# Antibody variants against a rice lipid-transfer protein

The target was non-specific lipid-transfer protein 2 from Oryza sativa subsp. japonica.

Target sequence: AGCNAGQLTVCTGAIAGGARPTAACCSSLRAQQGCFCQFAKDPRYGRYVNSPNARKAVSSCGIALPTCH

Starting antibody Fv, numbered sequentially along each chain: VH: EVQLVESGGGLVQPGGSLRLSCAASGFTFSKYKMNWVRQAPGKGLEWVGEIDNDFYGGTTHYAESVKGRFTISRDDSKNSLYLQMNSLKTEDTAVYYCARLYADDGDGDSHGEGLDPWGQGTTVTVSS VL: DIVMTQTPLSLSVTPGQPASISCKSSQSIELFDEVTNLNWVLQKPGQSPQRLIYEVSKRASGVPDRFSGSGSGTDFTLKISRVEAEDVGVYYCMQSLDLPTFGQGTKLEIK

Predicted starting complex, target first:
């Protein structure tokens, strides 16, 4: 299936608000794992998805972050 | 009851220093970003700076108007937030509020992100 | 920085009449197809600010249902269906998607 940024709404608290990611957020991140580079390059989301806090949140879910070009 | 109480305000001469404190109670202080916001007499609210929570390493960010002069710190063991103000200018005269940045913590409902609660404020006057 | 612009900057309203305050952001504050970080804050005379509305349209605890928020993208509105004397104060919109920024404030008075 395609990339669906709407499924990451549950993670807004972690990515923008500074909360620890929840189990629901981690599940959504895992389901969208193949889409991270698409989100990181999107002008709407990129600065938030690429932030140090977002990277910490994703890795705390046990998800390896890809290198994006 | 969730509470924030600021203290340490007063009268200081330009170029002087002052240290504000904010005591938190009723919530797990270490889980949240904390913010300082000020309000000059007769003016609106102006964000001063923030400090990240423990999970994200306590990183600080500042408004350009105070960068290099103000330092935010926190002591999670004392549930306390601090603002060290150096090289004070007359335009720093304001009521200073501390505020918690609430963020969705996964309780099943979105509570959004926003400043809640606010303290009652402490007044800083910078005047000759 | 995301600039928040409120209109009007002051309102004088007869008790029992509605009031409406507009807030516009300089860029979209939508993240992942939703806005979760647009707040309305009320500062009553002589008091500290208090959160009134969160997540665009959700009332904070204890806020009467005559207060409602709406909007999306860059355009947001706070409405009071019937203004009461206790509603006087300055209303601020704010965003916290990025570093927090506030509108200029709208002073509400009873005439």
């Amino acid at each position: 299936a395609g990339c669906n940024a709407g499924q990451l709404t549950v993670c807004t608290g972690a990515i923008a608000g500074g909360a620890r990611p929840t189990a629901a957020c981690c599940s959504s991140l895992r389901a969208q794992q193949g889409c991270f580079c698409q989100f990181a390059k999107d002008p709407r989301y990129g600065r938030y998805v690429n932030s140090p806090n977002a990277r910490k949140a994703v890795s705390s879910c046990g998800i390896a972050l890809p290198t994006c070009h | 009851e969730v509470q924030l109480v600021e203290s340490g305000g007063g009268l200081v001469q330009p170029g002087g220093s002052l240290r504000l404190s904010c005591a938190a109670s009723g919530f797990t202080f270490s889980k949240y970003k904390m913010n300082w916001v000020r309000q000059a007499p007769g003016k609106g609210l102006e964000w001063v700076g923030e400090i990240d929570n423990d999970f994200y390493g306590g990183t600080t960010h500042y408004a350009e108007s105070v960068k290099g002069r103000f330092t935010i710190s926190r002591d999670d063991s004392k549930n306390s937030l601090y603002l060290q103000m150096n090289s004070l200018k007359t335009e720093d005269t304001a009521v200073y509020y501390c505020a918690r940045l609430y963020a969705d913590d996964g309780d099943g409902d979105s509570h959004g992100e926003g400043l809640d609660p606010w303290g009652q404020g402490t007044t800083v006057t910078v005047s000759s | 920085d995301i600039v928040m612009t409120q209109t009007p900057l002051s309102l004088s309203v007869t008790p029992g009449q509605p009031a409406s305050i507009s807030c516009k952001s300089s860029q979209s504050i939508e993240l992942f197809d939703e806005v979760t970080n647009l707040n309305w804050v009320l500062q009553k005379p002589g008091q500290s600010p208090q959160r009134l509305i969160y997540e665009v349209s959700k009332r904070a605890s204890g806020v009467p249902d005559r207060f409602s928020g709406s909007g999306s993208g860059t355009d947001f509105t706070l409405k009071i269906s019937r203004v009461e004397a206790e509603d006087v104060g300055v209303y601020y919109c704010m965003q916290s998607l990025d570093l927090p920024t506030f509108g200029q404030g709208t002073k509400l008075e009873i005439k």

All structures and binding outcomes here were predicted by a computational model, not measured.

Step 1. VH H111Y and VH E113L, both in CDR-H3, probably weakened predicted binding relative to the start. The original residues hardly engaged the target, whereas the tyrosine lay against target T9 and V10 and the leucine against T12, A16 and G17. However, VL F32 and VL D33 each lost a hydrogen bond, which may have outweighed the added packing.

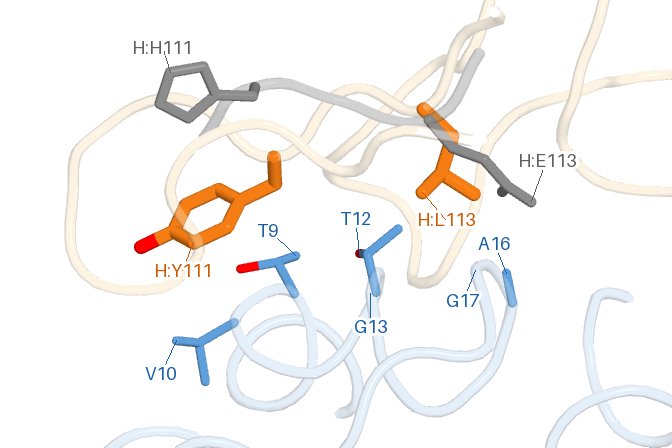
VH H111Y and E113L near target T9, V10, T12, A16 and G17, with old side chains gray, new ones orange and target residues blue. Dashes in these pictures mark polar contacts in a single prediction; some don't hold up in repeat predictions, and the text doesn't count them.

Step 2. With VH G106W in CDR-H3, predicted affinity was far lower. The glycine had only grazed target T22, and the variant could not be placed reliably. This loop position may need glycine's small size or flexibility.

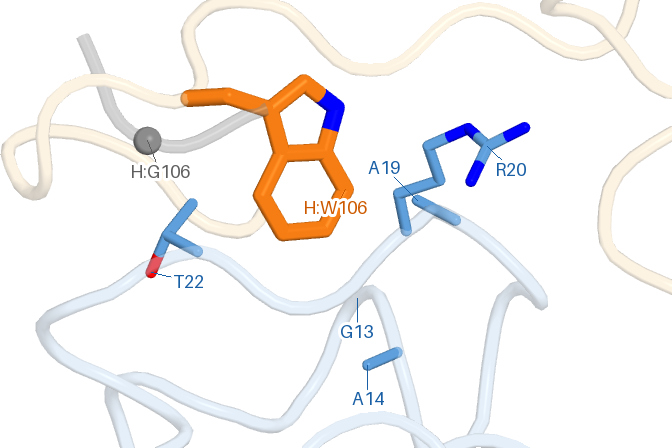
VH G106W with target G13, A14, R20 and T22.

Step 3. Pairing VH G106H with VL F32L left the design far less likely to bind, by the model. In CDR-L1, the phenylalanine had covered a largely hydrophobic patch of target A5, L8, T9, I15, Y45 and V49. No dependable complex emerged, and either change could have been responsible.

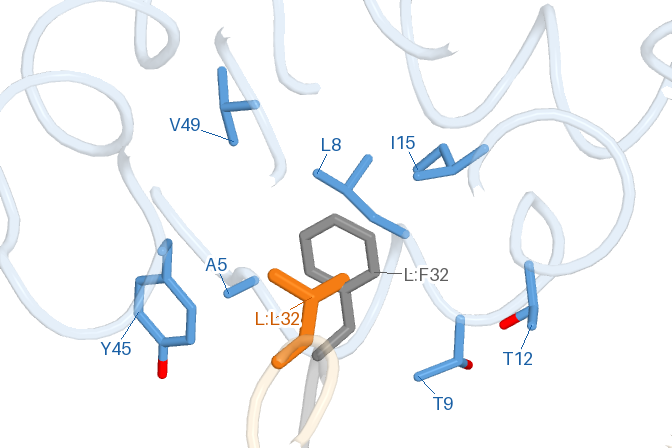
VL F32L with target A5, L8, I15, Y45 and V49.

Step 4. VL D33Q in CDR-L1 left predicted binding essentially unchanged. Glutamine still touched target G6 but lacked the aspartate's hydrogen bonds to the G6 backbone and Y45. New packing of VH H111 against target T9 and V10 may have compensated.

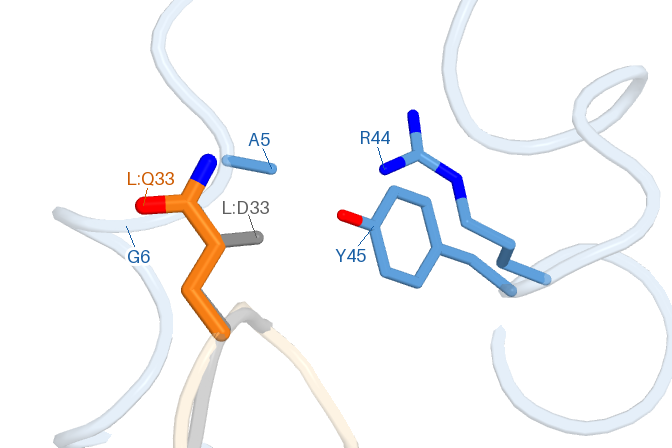
VL D33Q with target G6, R44 and Y45.

Step 5. Together, VH K33L in CDR-H1 and VH D52S in CDR-H2 greatly underperformed in silico, leaving the start as the running best. The lysine had brushed target A16, G17 and G18, and the aspartate target N53. Such light contacts did not explain why the variant had no reliable binding mode.

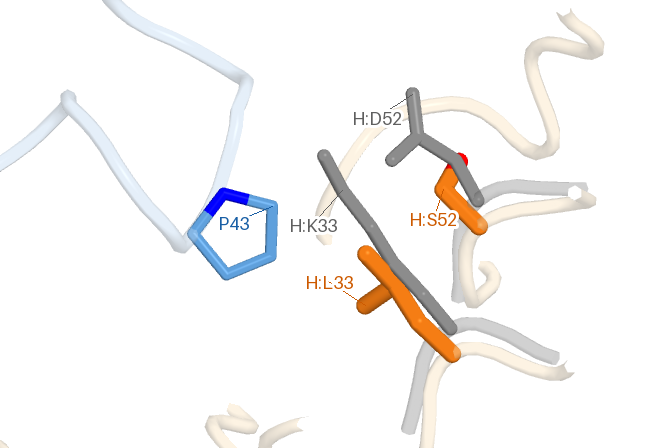
VH K33L and D52S with target P43, the old binder laid onto the new pose.

Step 6. VH L101T in CDR-H3 and VL N37L in CDR-L1 strengthened predicted binding, and both entered the running best. The threonine settled against target G17, which the old leucine had only skimmed, while VL L37 reached target T12, where asparagine had made no steady contact. VL L31 also met T12, and VH K33 gained a hydrogen bond to the target A16 backbone, although CDR-L1 lost two hydrogen bonds. A closer fit around these small target residues plausibly helped, but neither change was tested alone.

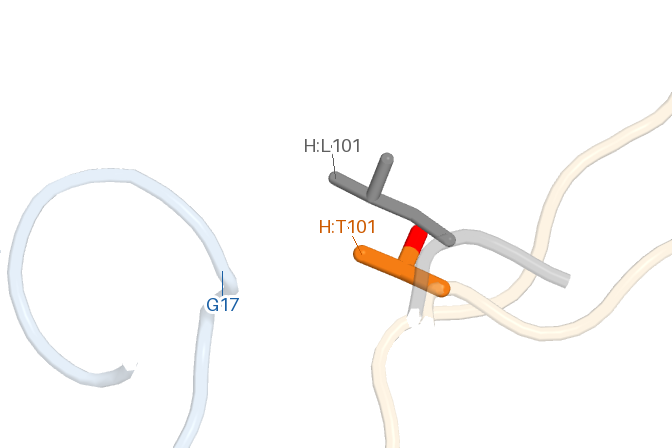
VH L101T with target G17.

Step 7. VH H111Y, now on its own, lowered predicted affinity. Unlike the histidine, the tyrosine rested on target T9 and V10, but VL D33 lost its hydrogen bond to target Y45. That bond had vanished without a net penalty in step 4, so its loss was at most a partial explanation.

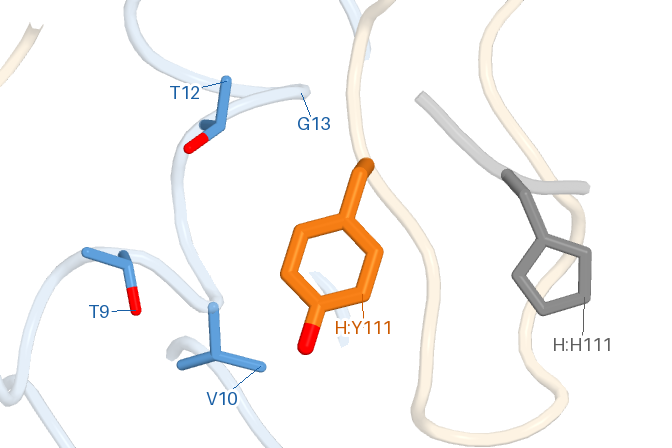
VH H111Y with target T9, V10, T12 and G13, the old binder laid onto the new pose.

Step 8. The charge reversal VH D52K probably reduced predicted binding. The aspartate's hydrogen bond to target N53 gave way to simple packing, and VL D98 lost its salt bridge to target R47. New contacts from VH E113 and VL S28 apparently fell short of replacing these polar pairings.

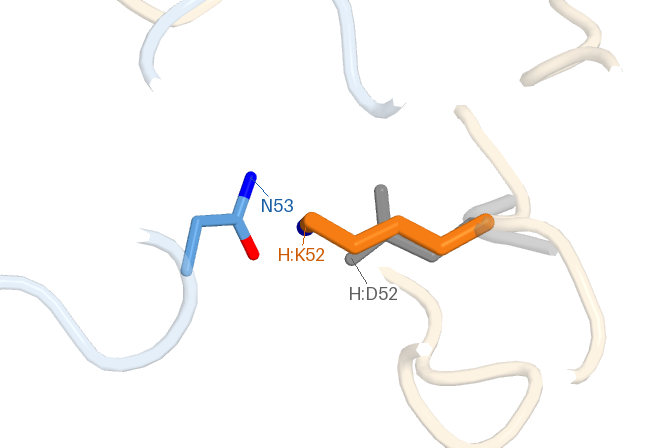
VH D52K with target N53.

Step 9. With VH D52L and VH Y56I, both in CDR-H2, predicted binding was far weaker, and the model found no trustworthy pose. The aspartate had hydrogen-bonded to target N53. The tyrosine had bonded to the backbone of target A14 and A19 while nestling among G18, A19, N53 and K56. Neither new side chain can form hydrogen bonds, a likely cost, though their effects could not be separated.

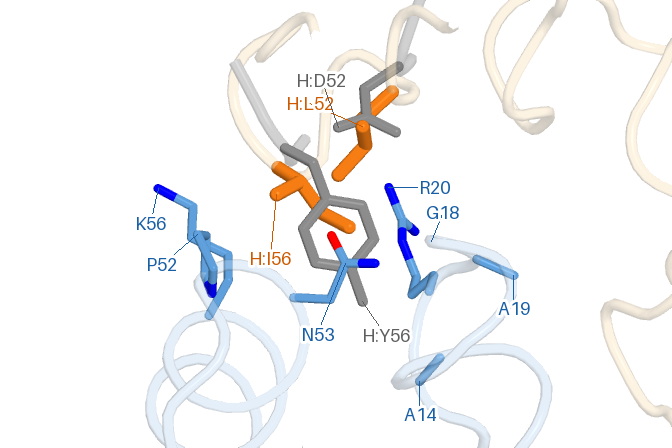
VH D52L and Y56I with target A14, G18, A19, N53 and K56.

Step 10. VH E113L alone left predicted affinity about level and was not kept. The glutamate had touched target A16, and leucine extended that contact to T12 and G17. In an apparently even trade, VH K33 lost its hydrogen bond to target A16 and VH T101 its contact with target G17.

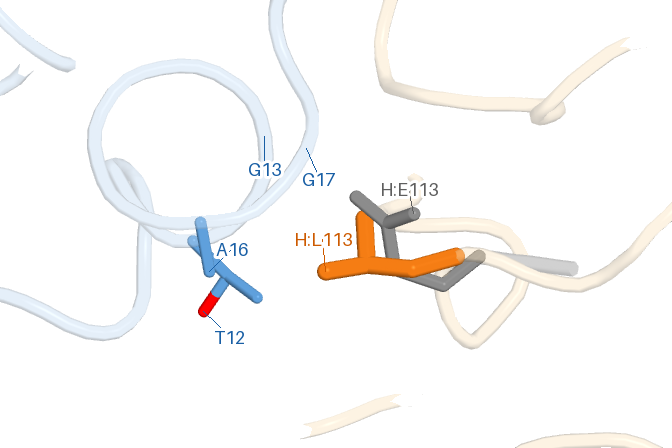
VH E113L with target T12, G13, A16 and G17.

Step 11. VH K31E in CDR-H1 slightly improved predicted binding and joined the running best. The lysine had scarcely reached target G18, whereas glutamate lay against target R20 and formed a salt bridge with it. Replacing a positive charge with a negative one near an arginine was the likely benefit.

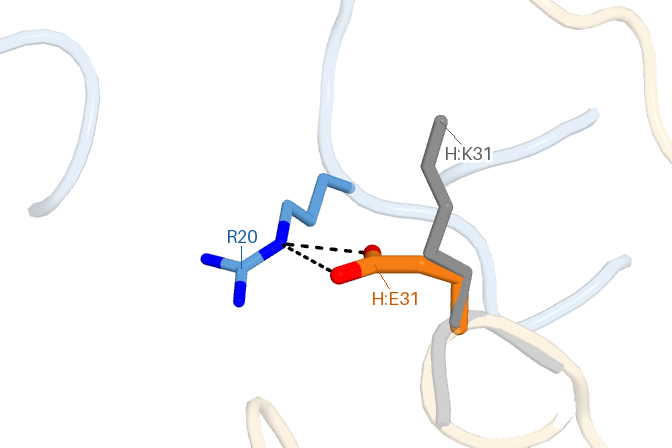
VH K31E with target R20.

Step 12. On this running best, VH H111Y made no appreciable difference to predicted binding. The histidine by now touched target T9 and T12 and hydrogen-bonded to the T9 backbone. Tyrosine gave up that bond and added contact with target V10, so the larger ring again seemed to bring no net benefit.

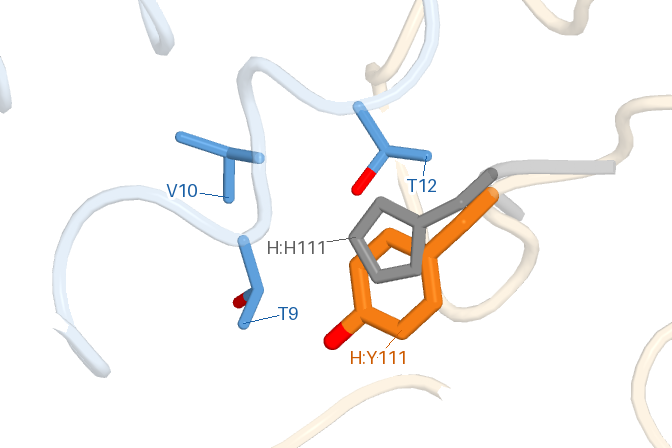
VH H111Y with target T9, V10 and T12.

Step 13. VH F55D in CDR-H2 made the antibody much less likely to bind, by the model. The phenylalanine had leaned on target R20, P21, K56 and S60, and the variant could not be positioned with confidence. Although aspartate might seem suited to two basic neighbours, this site probably favored a broad nonpolar surface against the proline and the long carbon chains of arginine and lysine.

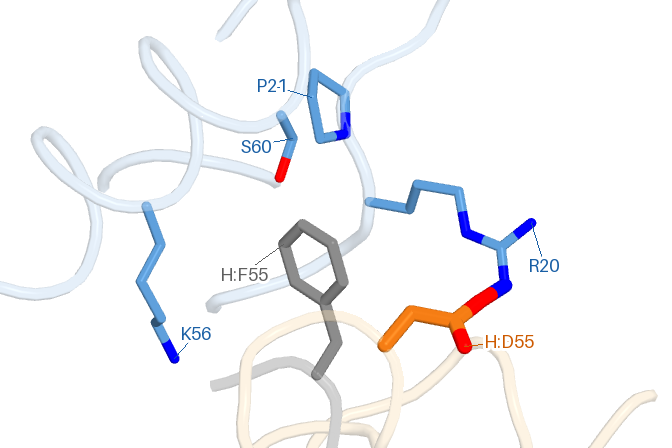
VH F55D with target R20, P21, K56 and S60.

Step 14. Predicted affinity held roughly steady with VL L31F in CDR-L1. The ring kept the leucine's contacts with target T12 and Y48 and added T9, C11 and I15. Meanwhile VL F32 lost touch with target I15 and the salt bridge from VL D98 to target R47 broke, perhaps cancelling the gain.

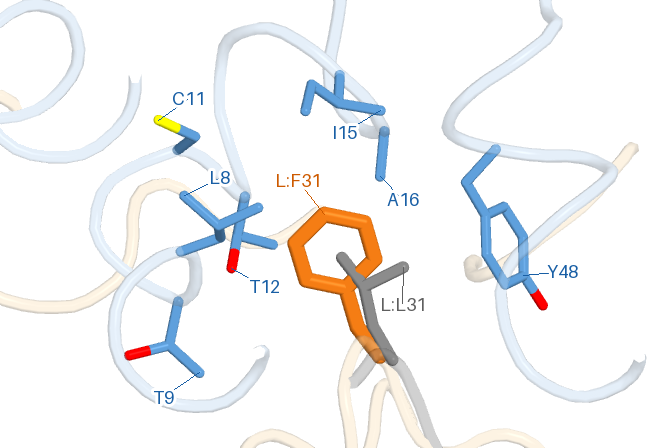
VL L31F with target T9, C11, T12, I15 and Y48.

Step 15. VH E113L, this time with VH E31 present, slightly outperformed the running best in silico and was carried forward. Glutamate and leucine both sat against target A16 and G17. A nonpolar side chain may suit that uncharged surface, but the contacts did not clearly explain why it helped here and not in step 10.

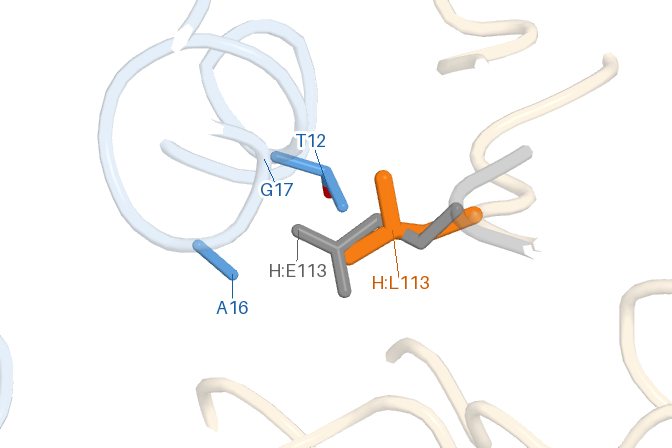
VH E113L with target T12, A16 and G17.

Step 16. Combining VL F32L with VL L97F in CDR-L3 weakened predicted binding. VL L32 kept target L8 and Y45 and gained T9, but no longer reached A5 or I15. VL F97 stayed against target Y48 and added a hydrogen bond through its own backbone. Elsewhere, VH E31 lost its salt bridge and VL L37 its contact with target T12. Thinner coverage of the hydrophobic patch may have contributed, though neither change was isolated.

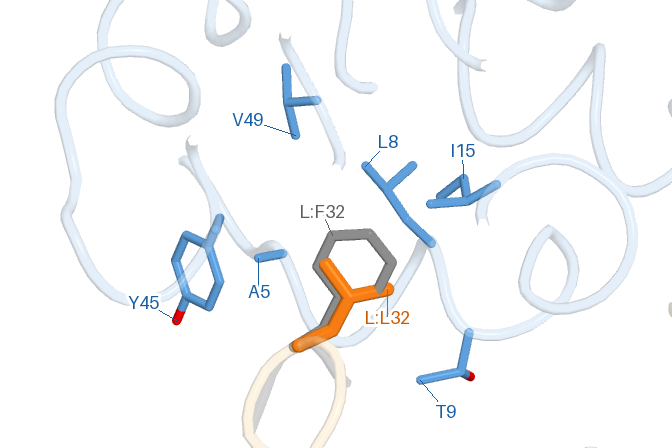
VL F32L with target A5, L8, T9, I15 and Y45.

Step 17. After VL Q27S in CDR-L1, predicted binding was about the same, and the running best stood. Glutamine had made only glancing contact with target R47 and serine made no lasting contact, suggesting that this peripheral position contributed little.

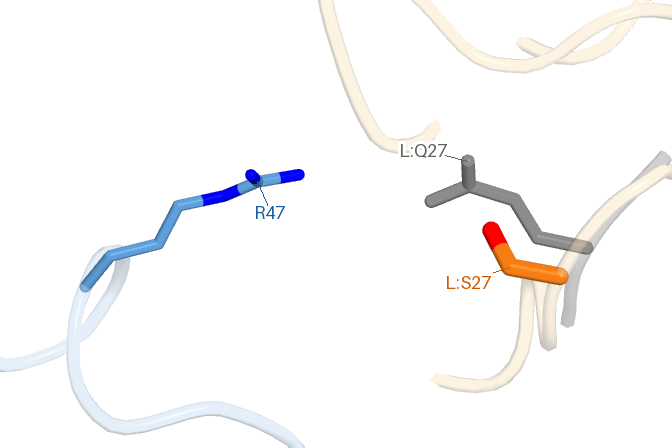
VL Q27S with target R47.

The overall best was the design from step 15, carrying VH K31E, VH L101T, VH E113L and VL N37L. Its predicted binding was far stronger than the start's, and its interface was modelled with confidence.

Final sequence: VH: EVQLVESGGGLVQPGGSLRLSCAASGFTFSEYKMNWVRQAPGKGLEWVGEIDNDFYGGTTHYAESVKGRFTISRDDSKNSLYLQMNSLKTEDTAVYYCARTYADDGDGDSHGLGLDPWGQGTTVTVSS VL: DIVMTQTPLSLSVTPGQPASISCKSSQSIELFDEVTLLNWVLQKPGQSPQRLIYEVSKRASGVPDRFSGSGSGTDFTLKISRVEAEDVGVYYCMQSLDLPTFGQGTKLEIK

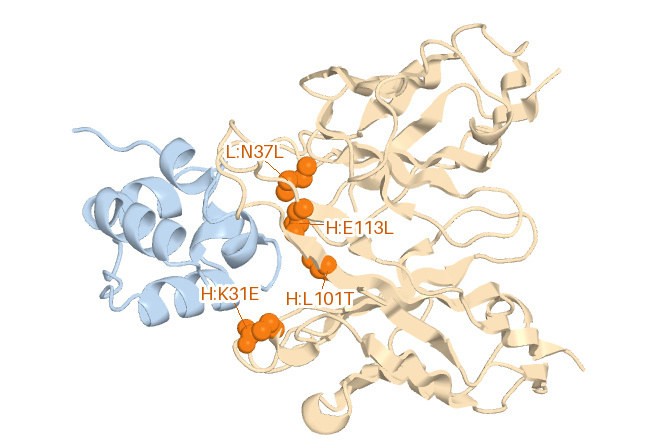
The whole final complex, with the target pale blue, the binder pale orange and side chains that differ from the start as orange spheres.

Against this target, the predictions favored an interface built on three aromatic residues: VH F55 against target R20, P21, K56 and S60, VH Y56 bonding to the backbone of target A14 and A19, and VL F32 over target A5, L8, I15 and Y45. Of these, only VH F55 was changed alone. Around them, the model preferred modest, uncharged side chains near target T12, A16 and G17, supplied by the VH T101 and VL L37 pair and, depending on context, VH L113. Acidic residues completed the fit, with VH E31 facing target R20, VL D98 facing target R47 and VH D52 hydrogen-bonding to target N53.

The predictions disfavored variants that replaced those aromatics, put a bulky residue at VH G106 or gave up VH D52, although several of these carried a second change. Larger rings at VH 111 and VL 31 added contacts without raising predicted affinity, so new packing is best weighed against what it disturbs elsewhere.